Changing an antibody Fv against barrier-to-autointegration factor

The starting design is an antibody Fv modelled against barrier-to-autointegration factor, a small DNA-binding protein. All structures and binding effects here are computed, and none is measured.

Target sequence: MTTSQKHRDFVAEPMGEKPVGSLAGIGEVLGKKLEDKGFDKAYVVLGQFLVLKKDEDLFREWLKDTCGANAKQSRDCFGCLREWCDAFL

Starting design: VH: QVQLVQSGAEVKKPGASVKVSCKAFGYTFTNFLIHWVRQAPGQGLEWVGWIYPKYGITRYAQKFQGRVTMTRDTSISTAYMELSRLRSDDTAVYYCARASLRILWAADSWGQGTMVTVSS VL: DIQMTQSPSSVSASVGDRVTIACQASQYISNDLNWYQQRPGKAPQLLIYAASNLQSGVPSRFSGSGSGTDFTLTINSLQPEDFATYYCQQDYDILWTFGGGTKLEIK

Numbering runs sequentially along each chain, not by an antibody scheme. The Fv sits over target K53 and D55, in a loop, and the helical residues on either side. Heavy-chain W50, Y52 and I57 surround target L58, while heavy-chain W105 rests on target L52 and K53. Heavy-chain K54, Y55 and R59 meet the target's acidic residues, and the light chain reaches the loop.

Each mutant is compared with the parent, the best design so far, from which it is made.

What happens with heavy-chain I57T and R59K plus light-chain D91L? The isoleucine lies against target D57, L58 and E61, the arginine forms salt bridges with target D55 and D57, and the aspartate makes a backbone hydrogen bond to target K53. The mutant is inferior by the score, so the parent stays. It cannot be placed reliably on the target, leaving the cause open.

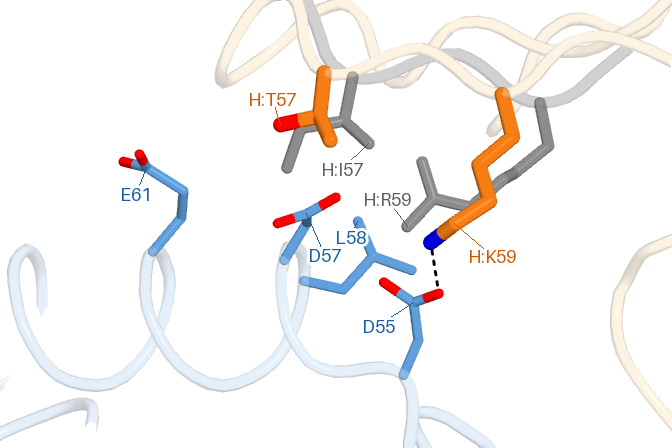
Heavy-chain I57T and R59K beside target D55, D57, L58 and E61, with old side chains gray, new ones orange and target residues blue. In every panel, a dashed line is a polar contact in that particular model; the text counts only contacts that most of the models share.

How do heavy-chain R102Q and light-chain I94S fare? The arginine has no stable target contact, and the isoleucine rests on target K53 and D55. The pair is predicted to strengthen binding and is kept. The glutamine grazes target V51, the serine hydrogen-bonds to target D55, and light-chain D91 gains a salt bridge with target K53. A hydroxyl probably suits the target's aspartate better than a hydrocarbon does, though neither change is tested alone.

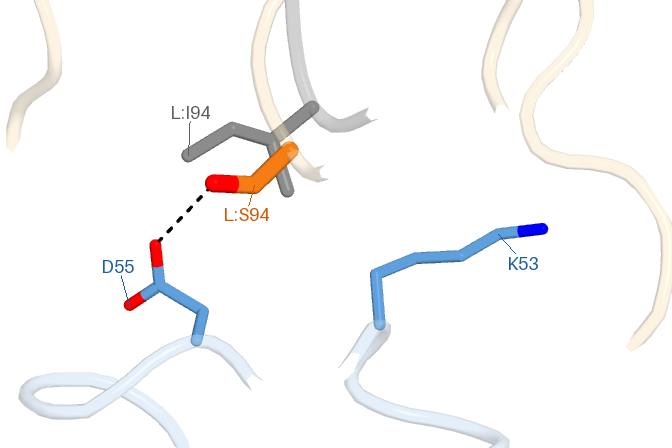
Light-chain I94S beside target K53 and D55.

What about heavy-chain N31D with light-chain D93T and W96P? Light-chain D93 brushes target K53, and the other two residues make no lasting contact. Superior by the score, this mutant becomes the parent. Contacts at all three positions stay as they were and do not explain the gain.

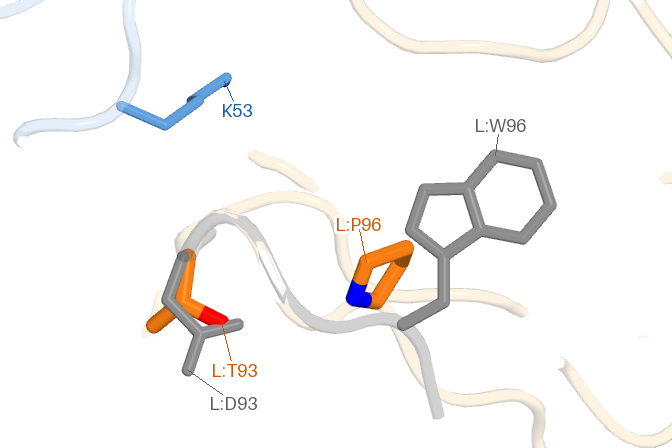
Light-chain D93T and W96P near target K53.

What does light-chain Y92I do? The tyrosine only skims target K53. Predicted binding is about the same, and the parent is retained. Isoleucine makes equally faint contact, suggesting that the ring contributes little here.

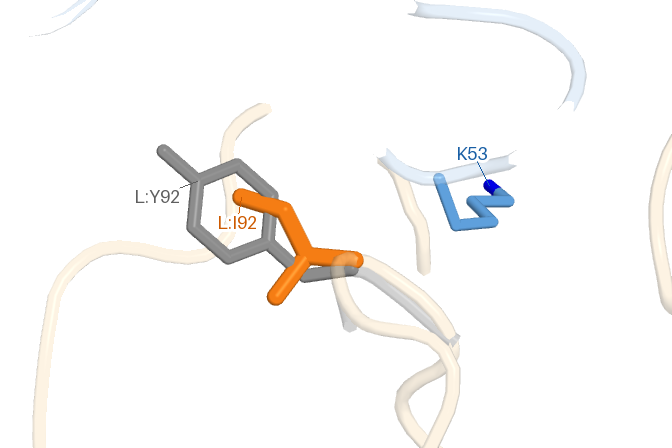
Light-chain Y92I near target K53.

How does heavy-chain L104N compare? This CDR-H3 leucine has no consistent contact with the target. The change is predicted to strengthen binding and is carried forward. Asparagine has none either, so the contacts offer no explanation, although a polar residue might suit the loop's shape or exposure.

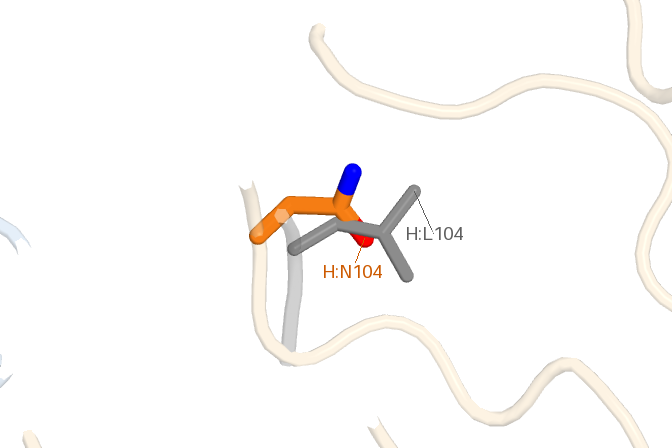
Heavy-chain L104N, with no target residue close enough to be drawn.

What follows from heavy-chain Y55V and light-chain D32W? The tyrosine lies along target E61, W62 and D65, hydrogen-bonding to the last, and the aspartate forms a salt bridge with target K53. The mutant is far inferior by the score and is dropped. Valine reaches only target E61, and tryptophan meets target K53 without pairing its charge. Heavy-chain W105 also loses a hydrogen bond to the backbone of target V51, and light-chain D91 loses its salt bridge. Shorter reach and lost polar bonds may both contribute.

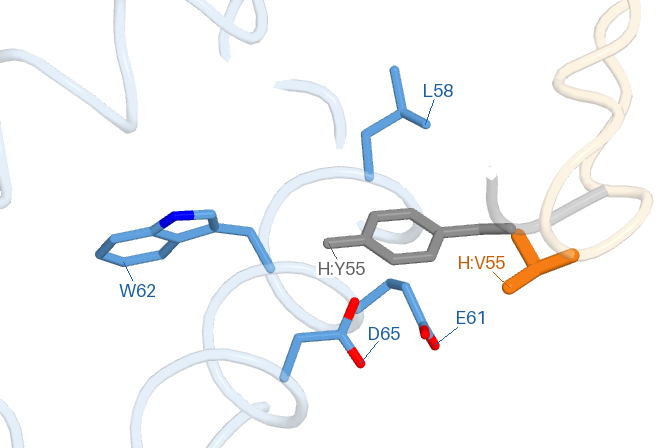
Heavy-chain Y55V beside target L58, E61, W62 and D65.

What if heavy-chain Y52G and I57L accompany light-chain S94M? The tyrosine touches target L58, the isoleucine spans target D57, L58 and E61, and the serine hydrogen-bonds to target D55. These changes are predicted to weaken binding greatly and are not kept. No dependable model of the complex emerges, so uncovering the target's leucine and losing the serine's bond are only possible causes.

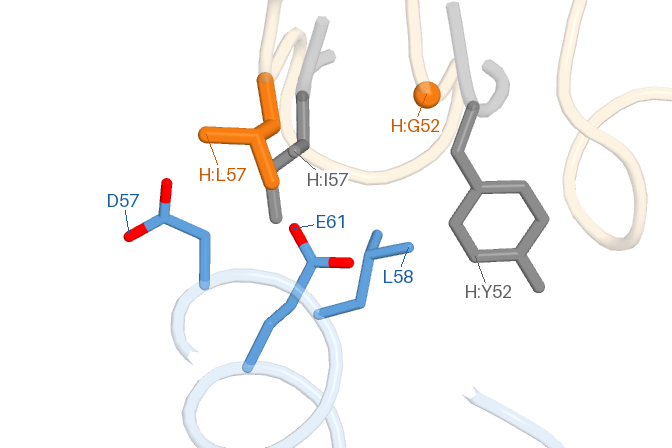
Heavy-chain I57L and Y52G beside target D57, L58 and E61.

How do heavy-chain R59Y and L101Y perform? The arginine pairs with target D55 and D57, while the leucine lightly touches target V51 and L52. By the score the mutant is far inferior, and the parent stands. Heavy-chain Y59 hydrogen-bonds to target D55 and heavy-chain Y101 rests on target L52, but the arginine's salt bridges are gone. Heavy-chain W50, Y55 and W105 also lose some packing, so the new rings may disturb the fit as well as removing a useful charge.

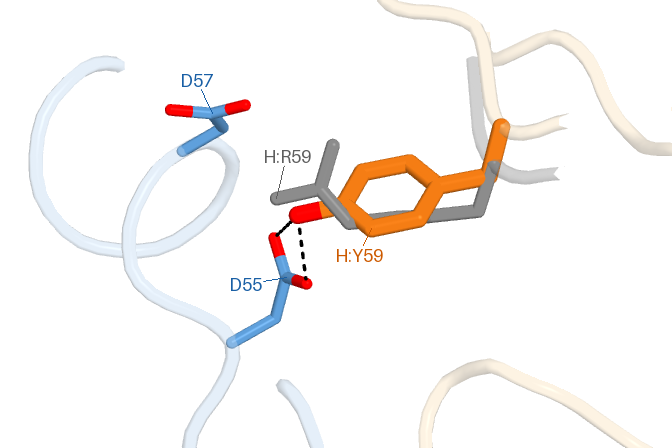
Heavy-chain R59Y beside target D55 and D57.

What comes of heavy-chain Y55N and I57K? Between them, the old CDR-H2 residues cover target D57, L58, E61, W62 and D65. The pair is predicted to weaken binding sharply and is set aside. Its placement is too uncertain to show contacts, though a charge beside the target's leucine could be costly.

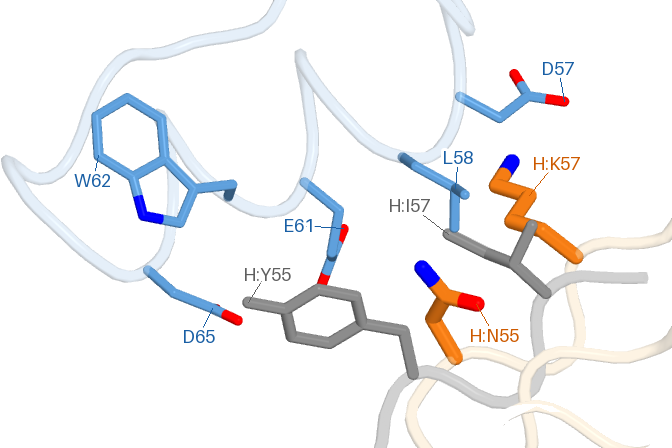
Heavy-chain Y55N and I57K beside target D57, L58, E61, W62 and D65.

Where do heavy-chain Y55F and light-chain S94N lead? The tyrosine covers target E61, W62 and D65 and hydrogen-bonds to the last, while the serine bonds to target D55. The mutant is about level by the score and is not adopted. Phenylalanine keeps the packing without the hydrogen bond, asparagine keeps the serine's bond, and light-chain D32 and D91 lose their salt bridges with target K53. The tyrosine's ring may matter more than its hydroxyl, although the two changes could offset each other.

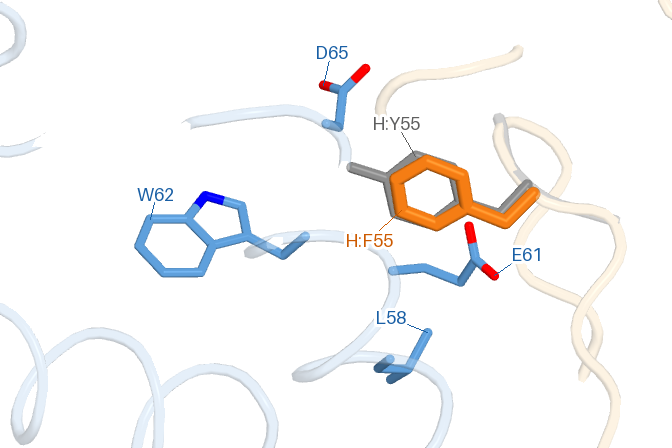
Heavy-chain Y55F beside target L58, E61, W62 and D65.

What if light-chain S94N comes with heavy-chain L101I instead? The serine bonds to target D55, and the leucine just reaches target V51 and L52. This mutant is superior by the score and becomes the parent. Isoleucine settles against target L52 and L58, and asparagine preserves the hydrogen bond, although heavy-chain Y55 leaves target W62 and light-chain D91 loses its salt bridge. Closer hydrophobic packing is a plausible reason, but the gain belongs to the pair.

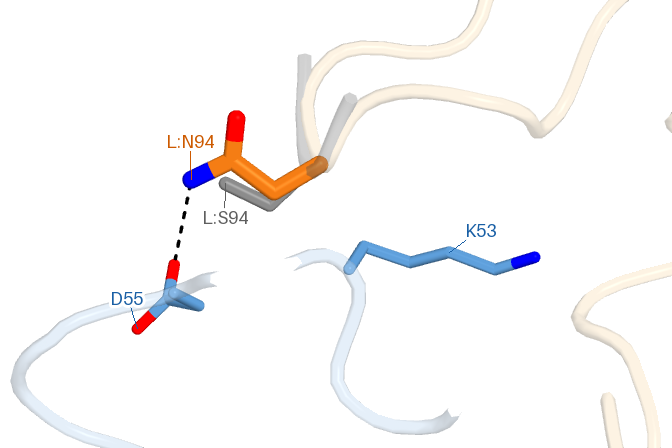
Light-chain S94N beside target K53 and D55.

What is the effect of light-chain N94T alone? The asparagine lies against target D55 and hydrogen-bonds to it. The change is predicted to weaken binding greatly, so asparagine stays. Threonine touches target K53 and D55 without that bond, while heavy-chain W50 loses target D55 and heavy-chain Y55 regains target W62. Like the original isoleucine, threonine branches near the backbone, which may keep its hydroxyl from bonding as serine's does.

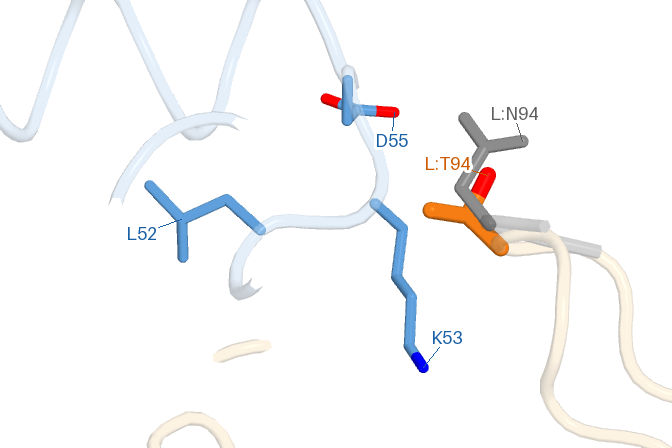
Light-chain N94T beside target L52, K53 and D55.

How do heavy-chain W50S and Y55N compare with the parent? The tryptophan covers target D55 and L58, and the tyrosine touches target E61 and bonds to target D65. Far inferior by the score, the mutant is discarded. Serine makes no stable contact, asparagine retains only target E61, and light-chain D32 loses its salt bridge. The smaller side chains probably cannot fill the space the rings leave.

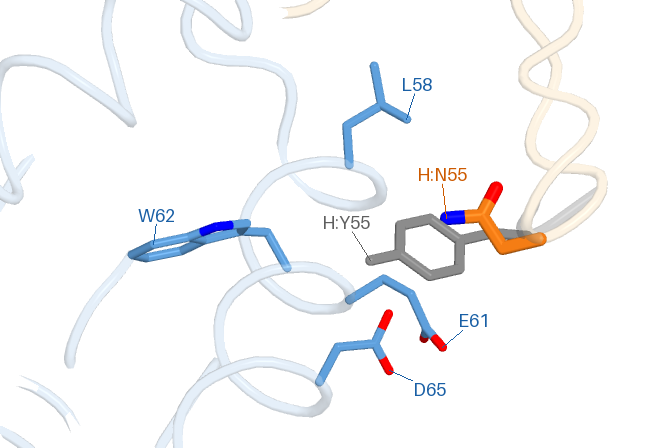
Heavy-chain Y55N beside target L58, E61, W62 and D65.

And heavy-chain W50Y with Y55L? Again the tryptophan meets target D55 and L58, and the tyrosine meets target E61 and D65. The changes are predicted to weaken binding by a wide margin, and the parent remains. With no reliable placement, the contacts cannot say why.

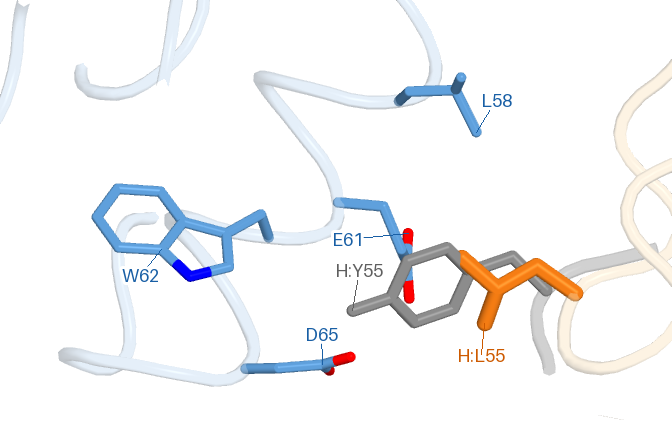
Heavy-chain Y55L beside target L58, E61, W62 and D65.

What do heavy-chain Y55K and I57L bring? The tyrosine engages target E61 and D65, and the isoleucine lies across target D57, L58 and E61. The mutant is inferior by the score and is not kept. Leucine holds the same contacts, and lysine forms salt bridges with target E61 and D65, but heavy-chain K54 loses its own bridge to the latter. The adjacent lysines may compete, with the added charge failing to replace the ring.

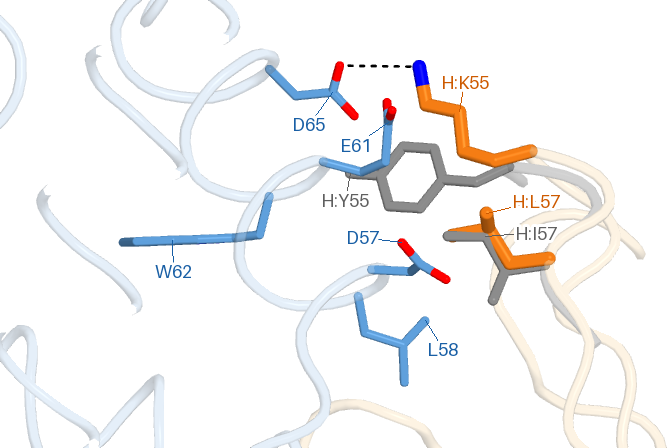
Heavy-chain I57L and Y55K beside target D57, L58, E61, W62 and D65.

What results from heavy-chain Y52W and R59F? The tyrosine rests on target L58, and the arginine bridges target D55 and D57. The mutant is far inferior by the score and is dropped. Tryptophan still meets target L58, but phenylalanine only grazes target D55, and heavy-chain I101 loses both target leucines. Lost charge pairing and crowding by the larger ring are both plausible causes.

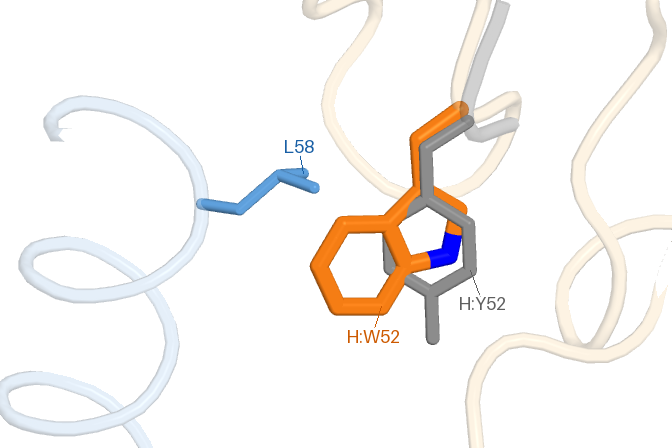
Heavy-chain Y52W beside target L58.

The best design overall carries heavy-chain N31D, L101I, R102Q and L104N with light-chain D93T, I94N and W96P. It is far superior to the start by the score, and its interface is predicted with confidence.

Final design: VH: QVQLVQSGAEVKKPGASVKVSCKAFGYTFTDFLIHWVRQAPGQGLEWVGWIYPKYGITRYAQKFQGRVTMTRDTSISTAYMELSRLRSDDTAVYYCARASIQINWAADSWGQGTMVTVSS VL: DIQMTQSPSSVSASVGDRVTIACQASQYISNDLNWYQQRPGKAPQLLIYAASNLQSGVPSRFSGSGSGTDFTLTINSLQPEDFATYYCQQDYTNLPTFGGGTKLEIK

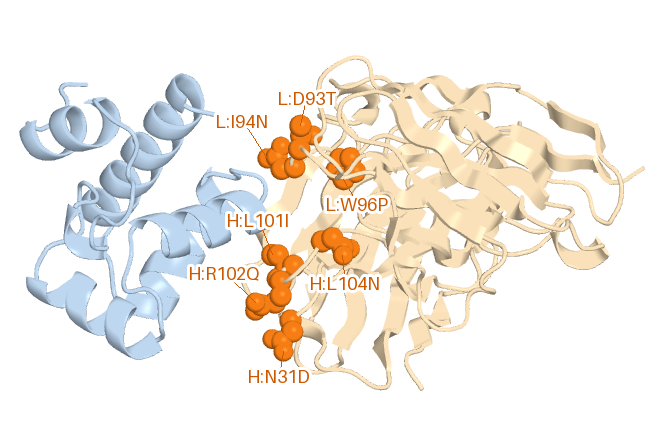
The whole final complex, with the target pale blue, the binder pale orange and side chains that differ from the start as orange spheres.

What, then, does this target want from a binder? The predictions favor hydrophobic cover for target L52 and L58, supplied by heavy-chain W50, Y52, I57, I101 and W105, the last also bonding to the backbone of target V51. Around that patch they favor complementary charges: heavy-chain R59 for target D55 and D57, heavy-chain K54 for target D65 and, less clearly, light-chain D32 for target K53. They also favor an aromatic ring at heavy-chain position 55, and asparagine or serine at light-chain position 94 to hydrogen-bond with target D55.

The clearest thing to avoid is threonine at light-chain position 94. Mutants that replace heavy-chain W50, Y52, I57 or R59, or remove the ring of heavy-chain Y55, are all predicted to weaken binding, though each combines changes, so the individual costs remain uncertain.